The starting design is an antibody Fv directed at an SCP2 domain-containing protein from Acidimicrobiaceae. Every structure and binding outcome described here is a computed prediction, and none has been measured.

Target sequence: MGKWLSQEWIDDTKALGGDMPVRPGLGAKINYLVTDGPEGDAQYFWVVEDGRLSDAGLGELEGAELQMTMTYEDARSIQTGSLDANTAFMQGKLKVTGSDMSKLLQLLPITSSPEYRTLETKLAELTEF

Starting design: VH: EVQLVQSGAEVKKPGASVKVSCKASGYTSKVYFIYWVRQAPGQGLEWIGEITSYNGETNFNEKFKSRATLTVDTSTSTAYLELSSLRSEDTAVYYCARLRDKFYWGQGTLVTVSS VL: DIQMTQSPSSLSASVGDRVTITCKASQNIFDFLAWFQQKPGKAPKGLIYSADKLESGVPSRFSGSGSGTDFTLTISSLQPEDFATYYCQQALLSPYTFGQGTKVEIK

Modelled complex:
């Protein structure tokens, strides 16, 4: 079991995200900021290429097109499945900014898929919150 | 409950700048967006832009991007909109808003641009 | 930019009437739509988010429906305090544009 926001959690994310279906042309480089956690603020990044997670890591990715910003508690609720990400976005709990906001349109088909929901469930099962 | 209180009405000449403040009080999270919206007399609502309180990142309606500056002073919980190179069509009520579960709106600031 | 077109621009109605206002997006916005109410001289007030979800404290006579490009706000039995201007707003992509508004007036 990997602690949430740790390198082990990143490694699990990469393994599961690499098995997503190919979706040609859909992707984005995404920085995540999680604030107000028990160990302070945390940052990680995803690189999504052709519908699959091609890279992920702790810290900030230079050249990311999108930034996702959440409090620790809101992010934990999303990661555990108790808060839907689209609802969080509409409630102002998931803030999206970036140099190319149109990339959000490329992520929606991926994050709305049953394969992504399976990924979320499996990752949560591997994660110590 | 969150309350947003804006600075008072302004009268400006064409070419000048205006800076509207928006002070938040009540319970607030560390991370929120402040939205800026304006409404010309008898007209609808027009979204200007937003700023993230945590790191000052912004998104703008392209119409305003070259003339608008958004800032946040987190120590005073105050957001600012500065609009430069004012024209008569910039006459409007300017609102700040914050979204967390629901929208919280400031009372509005009338900016009048006339010679 | 995503254009939001409301219909009608204005309407006259009596207390107790069922009122329907429509909002059309220039592209698919899924359910990323909000409805606002504004009374003269006042700031807007949120009514509905995610196309069909009521904000807390909003009376149940207000309802929203739709997805994709076509959305509807319904007031099932108009009350005196409901005479106002109503706006939709898309919340998918910045700039988060508003419809032009629908003024609901007393007949």
């Amino acid at each position: 079991m990997g602690k949430w926001l740790s390198q082990e959690w990143i490694d699990d994310t990469k393994a599961l995200g690499g098995d997503m279906p190919v979706r040609p042309g859909l992707g984005a480089k995404i920085n995540y900021l999680v604030t107000d956690g028990p160990e302070g603020d945390a940052q990680y990044f995803w690189v999504v290429e052709d519908g699959r997670l091609s890279d992920a890591g702790l810290g900030e990715l230079e050249g990311a097109e999108l930034q996702m910003t959440m409090t620790y508690e809101d992010a934990r609720s999303i990661q555990t499945g108790s808060l839907d990400a689209n609802t969080a976005f509409m409630q102002g709990k998931l803030k999206v900014t970036g140099s190319d906001m149109s990339k959000l349109l490329q992520l929606l088909p991926i994050t709305s898929s049953p394969e992504y929901r399976t990924l979320e469930t499996k990752l949560a099962e591997l994660t110590e919150f | 409950e969150v309350q947003l209180v804006q600075s008072g009405a302004e009268v400006k000449k064409p070419g000048a700048s205006v800076k509207v403040s928006c002070k938040a009080s009540g319970y607030t999270s560390k991370v929120y967006f402040i939205y800026w919206v304006r409404q010309a007399p008898g007209q609808g609502l027009e979204w200007i832009g937003e700023i993230t309180s945590y790191n000052g990142e912004t998104n703008f309606n392209e119409k305003f991007k070259s003339r608008a500056t958004l800032t946040v002073d987190t120590s005073t919980s105050t957001a600012y909109l500065e609009l430069s190179s004012l024209r008569s069509e910039d006459t409007a009520v300017y609102y700040c808003a914050r979204l967390r579960d629901k929208f919280y709106w400031g009372q509005g600031t009338l900016v009048t641009v006339s010679s | 930019d995503i254009q939001m077109t409301q219909s009608p621009s204005s309407l006259s109605a009596s207390v107790g009437d069922r009122v329907t206002i429509t909002c059309k997006a220039s592209q698919n916005i899924f359910d990323f739509l909000a409805w606002f109410q504004q009374k003269p001289g006042k700031a807007p007030k949120g009514l509905i988010y995610s196309a069909d979800k009521l904000e807390s404290g909003v009376p149940s006579r207000f309802s929203g429906s739709g997805s994709g490009t076509d959305f509807t706000l319904t007031i099932s039995s108009l009350q005196p305090e409901d005479f106002a201007t109503y706006y939709c707003q898309q919340a998918l992509l910045s700039p988060y544009t508003f419809g032009q508004g629908t003024k609901v007036e007393i007949k």

Residues are numbered sequentially along each chain, not by an antibody scheme. Heavy CDR-H1 and CDR-H2 lie against the target's strands, while CDR-H3 meets the region around target Gln91 and Lys93. The light chain covers a largely hydrophobic helical surface that includes target Phe89, Met90, Leu105 and Leu108. Each candidate is made from, and compared with, the best design so far, called the template.

## Candidate 1

The mutations are heavy Tyr35Val, Asn59Ser and Asp101Asn, with light Leu93Lys. Heavy Tyr35 has no steady contact, and heavy Asn59 grazes target Val96 and Thr97. Heavy Asp101 makes a backbone hydrogen bond with target Gln91 and a salt bridge with Lys93, while light Leu93 packs against target Met101 and Leu105.

Predicted affinity is greatly reduced, and the template stays. No reliable pose emerges. Removing a salt bridge and placing a charge on a hydrophobic patch are both plausible causes.

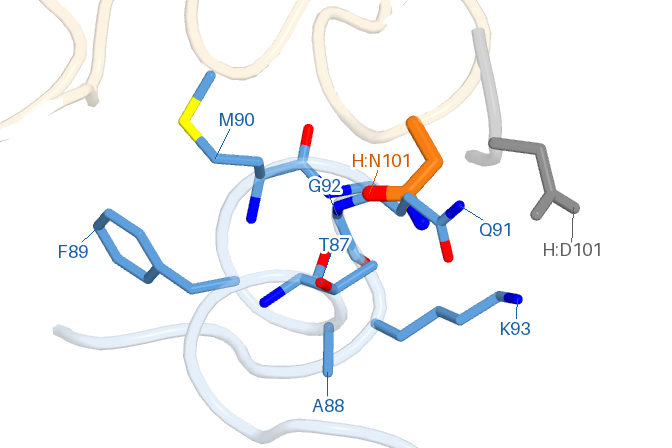
Heavy Asp101Asn is laid onto the template's pose near target Gln91 and Lys93, with the old side chain gray, the new one orange and target residues blue. Dashes in these pictures mark polar contacts in a single prediction; the text follows the consensus of the predictions, so the two can differ.

## Candidate 2

This candidate combines heavy Phe33Ser, Leu99Lys and Arg100Lys with light Ala91Met. Heavy Phe33 rests on target Lys95, and heavy Leu99 on target Gln91 and Gly92. Heavy Arg100 pairs with target Asp74 and leans on Lys93, while light Ala91 touches target Met90.

The modelled interaction is severely undermined, so the mutations are dropped. The complex cannot be placed with confidence. The lysines may disrupt CDR-H3, one replacing a packing side chain and the other giving up arginine's broad hydrogen-bonding group.

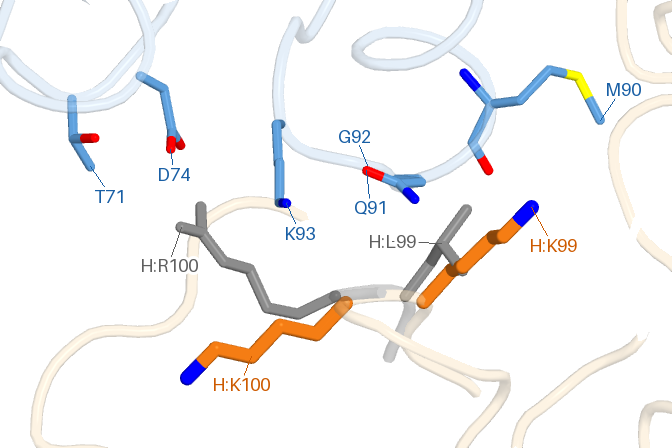
Heavy Leu99Lys and Arg100Lys are overlaid on the template's pose beside target Asp74, Gln91, Gly92 and Lys93.

## Candidate 3

Heavy Lys30Asn changes a CDR-H1 residue that touches target Asp36 and forms a salt bridge with Asp41.

The mutation is predicted to be about neutral for binding and is not kept. The asparagine contacts and hydrogen-bonds to target Asp36, which may compensate for the lost charge pair.

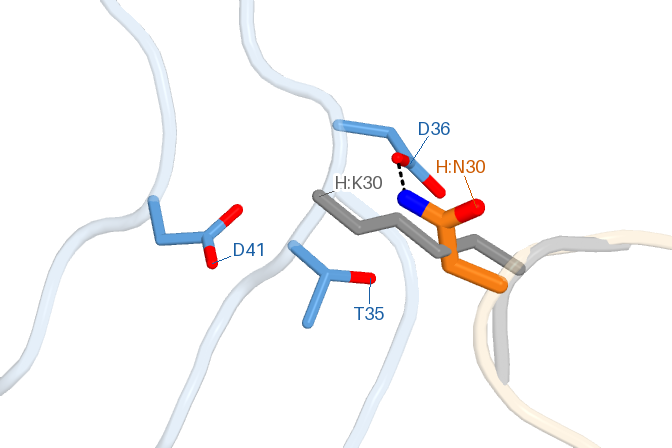
Heavy Lys30Asn is shown with target Thr35, Asp36 and Asp41.

## Candidate 4

Light Ser94Val alters a CDR-L3 residue with no steady target contact.

Predicted affinity rises, and this candidate becomes the template. The valine has no steady contact either, but heavy Val31 now reaches target Thr71, and heavy Asn59 hydrogen-bonds to the backbone of target Val96. The benefit may be indirect, with the branched side chain steadying the loop.

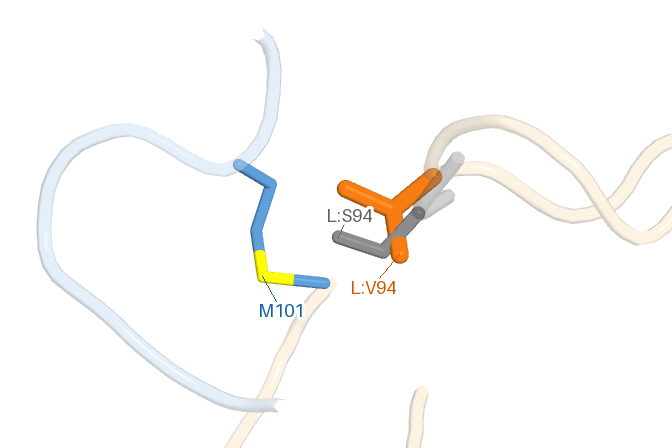
Light Ser94Val is shown near target Met101.

## Candidate 5

Heavy Tyr54Asp replaces a CDR-H2 ring that lies on target Leu33 and Thr35 and hydrogen-bonds to Asp41.

The mutation impairs computed binding and is discarded. The aspartate only brushes target Thr35 and Thr69. It is probably too short to cover the strand, and its charge is a poor match for target Asp41.

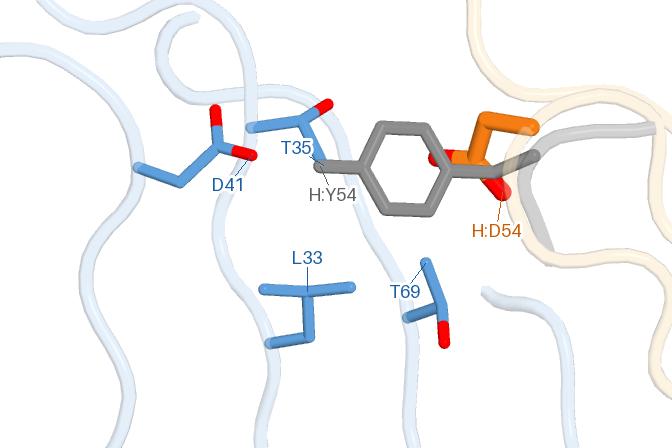
Heavy Tyr54Asp is shown with target Leu33, Thr35, Asp41 and Thr69.

## Candidate 6

Heavy Glu57Gln accompanies light Phe32Gly. The glutamate, in CDR-H2, touches and hydrogen-bonds to target Thr97. The phenylalanine, in CDR-L1, nestles against target Asn86, Phe89, Met90 and Leu108.

Binding is expected to be diminished, and the template stands. The glutamine keeps the hydrogen bond, but the glycine scarcely reaches target Met90. Light Ser50 takes over from light Tyr49 against that methionine, and heavy Lys30 loses target Asp36. The missing ring is the likelier cause, though the mutations are not separated.

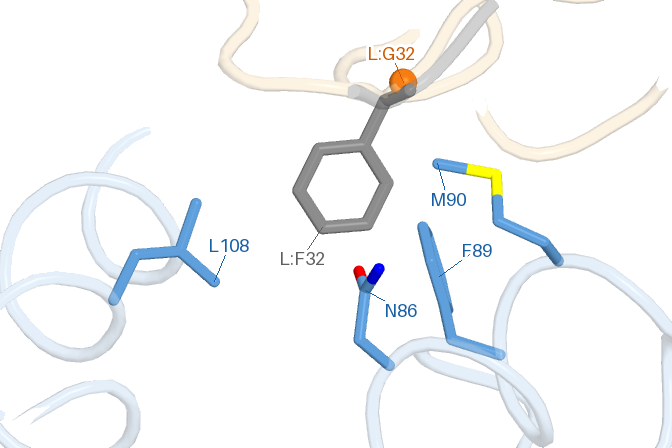
Light Phe32Gly is shown with target Asn86, Phe89, Met90 and Leu108.

## Candidate 7

Heavy Tyr54Asn and light Phe32Ile replace the ring on target Leu33, Thr35 and Asp41 and the ring on the helical patch around target Phe89.

Predicted affinity is sharply reduced, and neither mutation is retained. The asparagine merely skims the strands. The isoleucine holds target Phe89 and Met90 but misses Asn86 and Leu108, and heavy Asn59 loses its hydrogen bond to target Val96. Smaller side chains apparently cover too little at these sites.

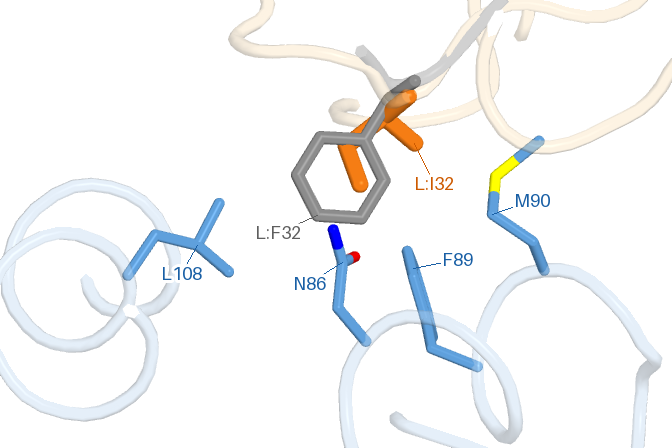
Light Phe32Ile is shown beside target Asn86, Phe89, Met90 and Leu108.

## Candidate 8

The mutations are heavy Val31Leu, in CDR-H1, and heavy Phe103Trp, in CDR-H3. The valine touches target Thr35 and Thr71, whereas the phenylalanine has no steady contact.

The modelled interaction is reinforced, and both pass into the template. The leucine lies along target Thr69, Met70 and Thr71, while the tryptophan stays off the target. Heavy Tyr35 gains a hydrogen bond to target Lys95, and heavy Glu50 packs against the same lysine. Leucine's longer reach may suit the strand, but tryptophan could contribute by supporting CDR-H3.

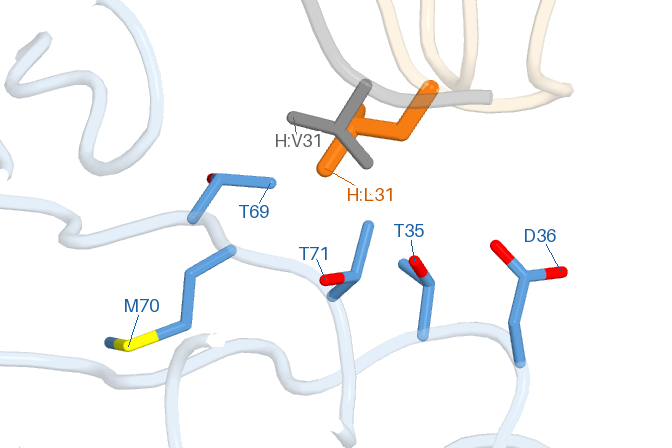
Heavy Val31Leu is shown with target Thr35, Thr69, Met70 and Thr71.

## Candidate 9

Heavy Asp101Val changes the residue that bonds to the backbone of target Gln91 and pairs with Lys93.

The mutation hinders predicted binding and is set aside. The backbone bond survives, but the salt bridge is gone. Heavy Leu31 also leaves its strand, while heavy Phe33 and Tyr54 pick up target Thr69. The charge pair probably helps hold the heavy chain in register.

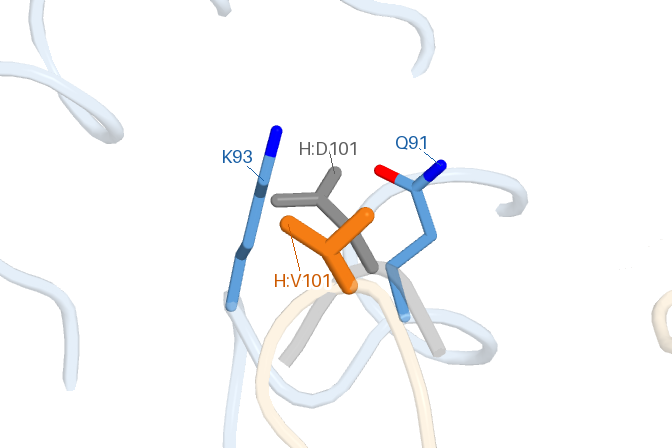
Heavy Asp101Val is shown with target Gln91 and Lys93.

## Candidate 10

Heavy Phe33Ser and Thr52Val join light Phe30Tyr and Ala91Met. Heavy Phe33 contacts target Gly92 and Lys95, and heavy Thr52 grazes target Lys95 and Thr97. Light Phe30 sits on target Leu108, and light Ala91 on target Met90.

Computed affinity rises, and all four are carried forward. The serine and valine both pack against target Lys95, while the tyrosine and methionine keep their predecessors' partners. Heavy Glu57 gains target Gln67, although heavy Tyr35 and Glu50 lose their hold on target Lys95, including a salt bridge.

Closer packing on the lysine's hydrocarbon stem and on target Met90 may explain the gain, but no mutation can be credited alone. Heavy Phe33Ser and light Ala91Met also occur in candidate 2, which points suspicion there toward the lysines.

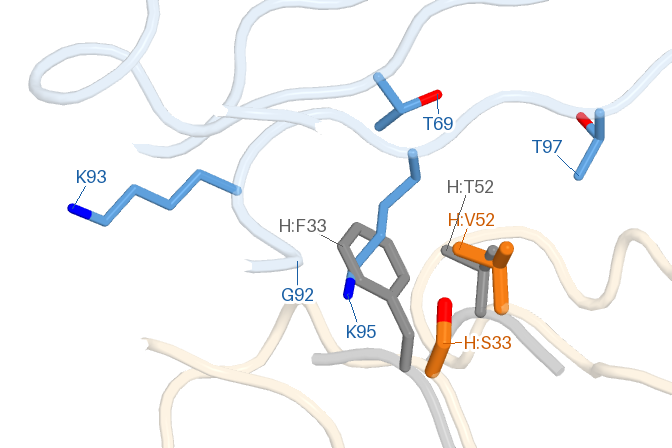
Heavy Phe33Ser and Thr52Val are shown with target Thr69, Gly92, Lys95 and Thr97.

## Candidate 11

Light Lys53Arg, in CDR-L2, is paired with light Leu92Phe, in CDR-L3. The lysine lightly touches target Thr87, and the leucine rests on target Leu105.

The pair impairs predicted binding, leaving the template in place. The arginine remains peripheral. The phenylalanine reaches target Leu108 as well as Leu105, but heavy Tyr54 no longer packs against target Asp41. The bulkier ring may shift the pose, though the contacts do not settle this.

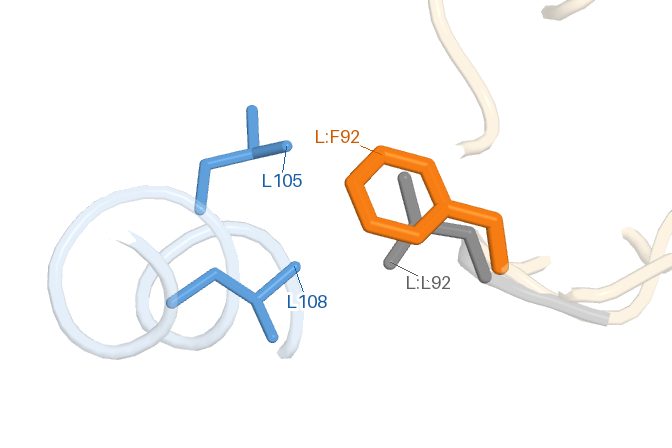
Light Leu92Phe is shown with target Leu105 and Leu108.

## Candidate 12

Heavy Asn59Leu comes with light Tyr49Phe, Ser50Lys and Met91Leu. Heavy Asn59 hydrogen-bonds to the backbone of target Val96 and touches Thr97 and Met101. Light Tyr49, a framework residue, lies on target Met90 and Gln91 and hydrogen-bonds to the latter. Light Ser50 skims target Thr87 and Met90, and light Met91 packs against that methionine.

Expected binding is greatly diminished, and the set is rejected. The leucines and phenylalanine preserve the local packing, and the lysine settles against target Asn86, Thr87 and Met90. However, both hydrogen bonds disappear, and heavy Leu31 loses target Thr71. Polar groups left without partners could account for the decline.

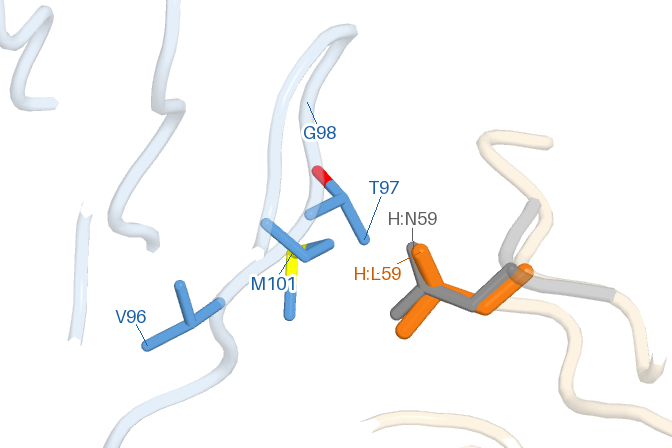
Heavy Asn59Leu is shown with target Val96, Thr97, Gly98 and Met101.

## Candidate 13

Light Phe32Asn changes only the ring that spans target Asn86, Phe89, Met90 and Leu108.

Predicted affinity is reduced, and the phenylalanine stays. The asparagine retains only target Met90. Together with the glycine and isoleucine variants, this suggests that the patch needs a broad hydrophobic side chain.

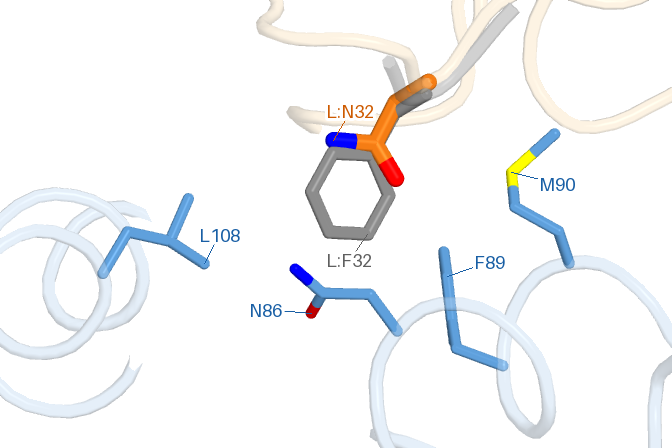
Light Phe32Asn is shown against target Asn86, Phe89, Met90 and Leu108.

## Candidate 14

Light Tyr30Phe and Leu92Phe alter the residues resting on target Leu108 and Leu105, respectively.

The modelled interaction is undermined, and the template is unchanged. Light Phe30 keeps target Leu108, and light Phe92 contacts both leucines, but heavy Asn59 loses target Met101. Crowding is possible, since both candidates with light Leu92Phe fare worse, although it is never tested alone.

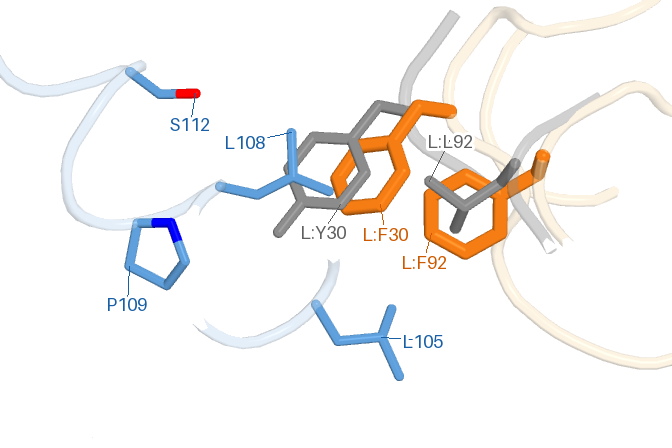
Light Leu92Phe and Tyr30Phe are shown with target Leu105, Leu108, Pro109 and Ser112.

## The resulting design

Candidate 10 is the best overall, with a confidently modelled interface and far better predicted binding than the start. It carries heavy Val31Leu, Phe33Ser, Thr52Val and Phe103Trp, and light Phe30Tyr, Ala91Met and Ser94Val. In this design, light Val94 does pack against target Met101.

Final design: VH: EVQLVQSGAEVKKPGASVKVSCKASGYTSKLYSIYWVRQAPGQGLEWIGEIVSYNGETNFNEKFKSRATLTVDTSTSTAYLELSSLRSEDTAVYYCARLRDKWYWGQGTLVTVSS VL: DIQMTQSPSSLSASVGDRVTITCKASQNIYDFLAWFQQKPGKAPKGLIYSADKLESGVPSRFSGSGSGTDFTLTISSLQPEDFATYYCQQMLLVPYTFGQGTKVEIK

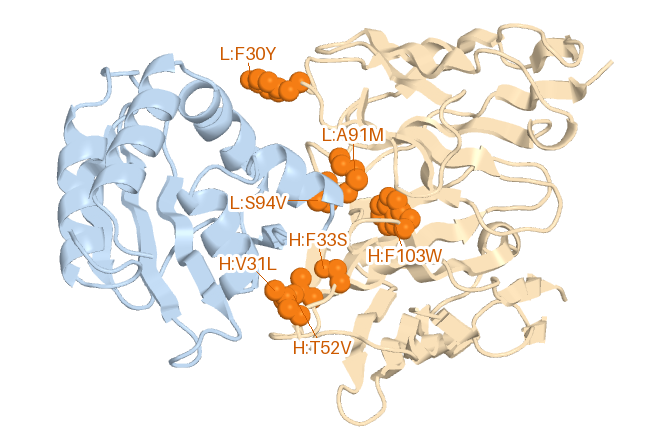
The whole complex is shown with the target pale blue, the binder pale orange and the side chains that differ from the start as orange spheres.

On the target's helices, the predictions favor a broad aromatic ring at light position 32, with nonpolar packing from light Tyr30 and positions 91 to 94. On the strands, they favor heavy Tyr54 across target Leu33, Thr35 and Asp41. The best design also sets heavy Leu31 beside target Thr69 and compact heavy Ser33 and Val52 against target Lys95.

The predictions further favor keeping the polar anchors, most clearly heavy Asp101 opposite target Lys93. Evidence from combined mutations supports heavy Arg100 at target Asp74, heavy Asn59 at the Val96 backbone and light Tyr49 at target Gln91. They disfavor shrinking heavy Tyr54 or light Phe32, trading these anchors for purely hydrophobic contact and, less certainly, enlarging light Leu92 or putting lysine at heavy position 99 or light position 93.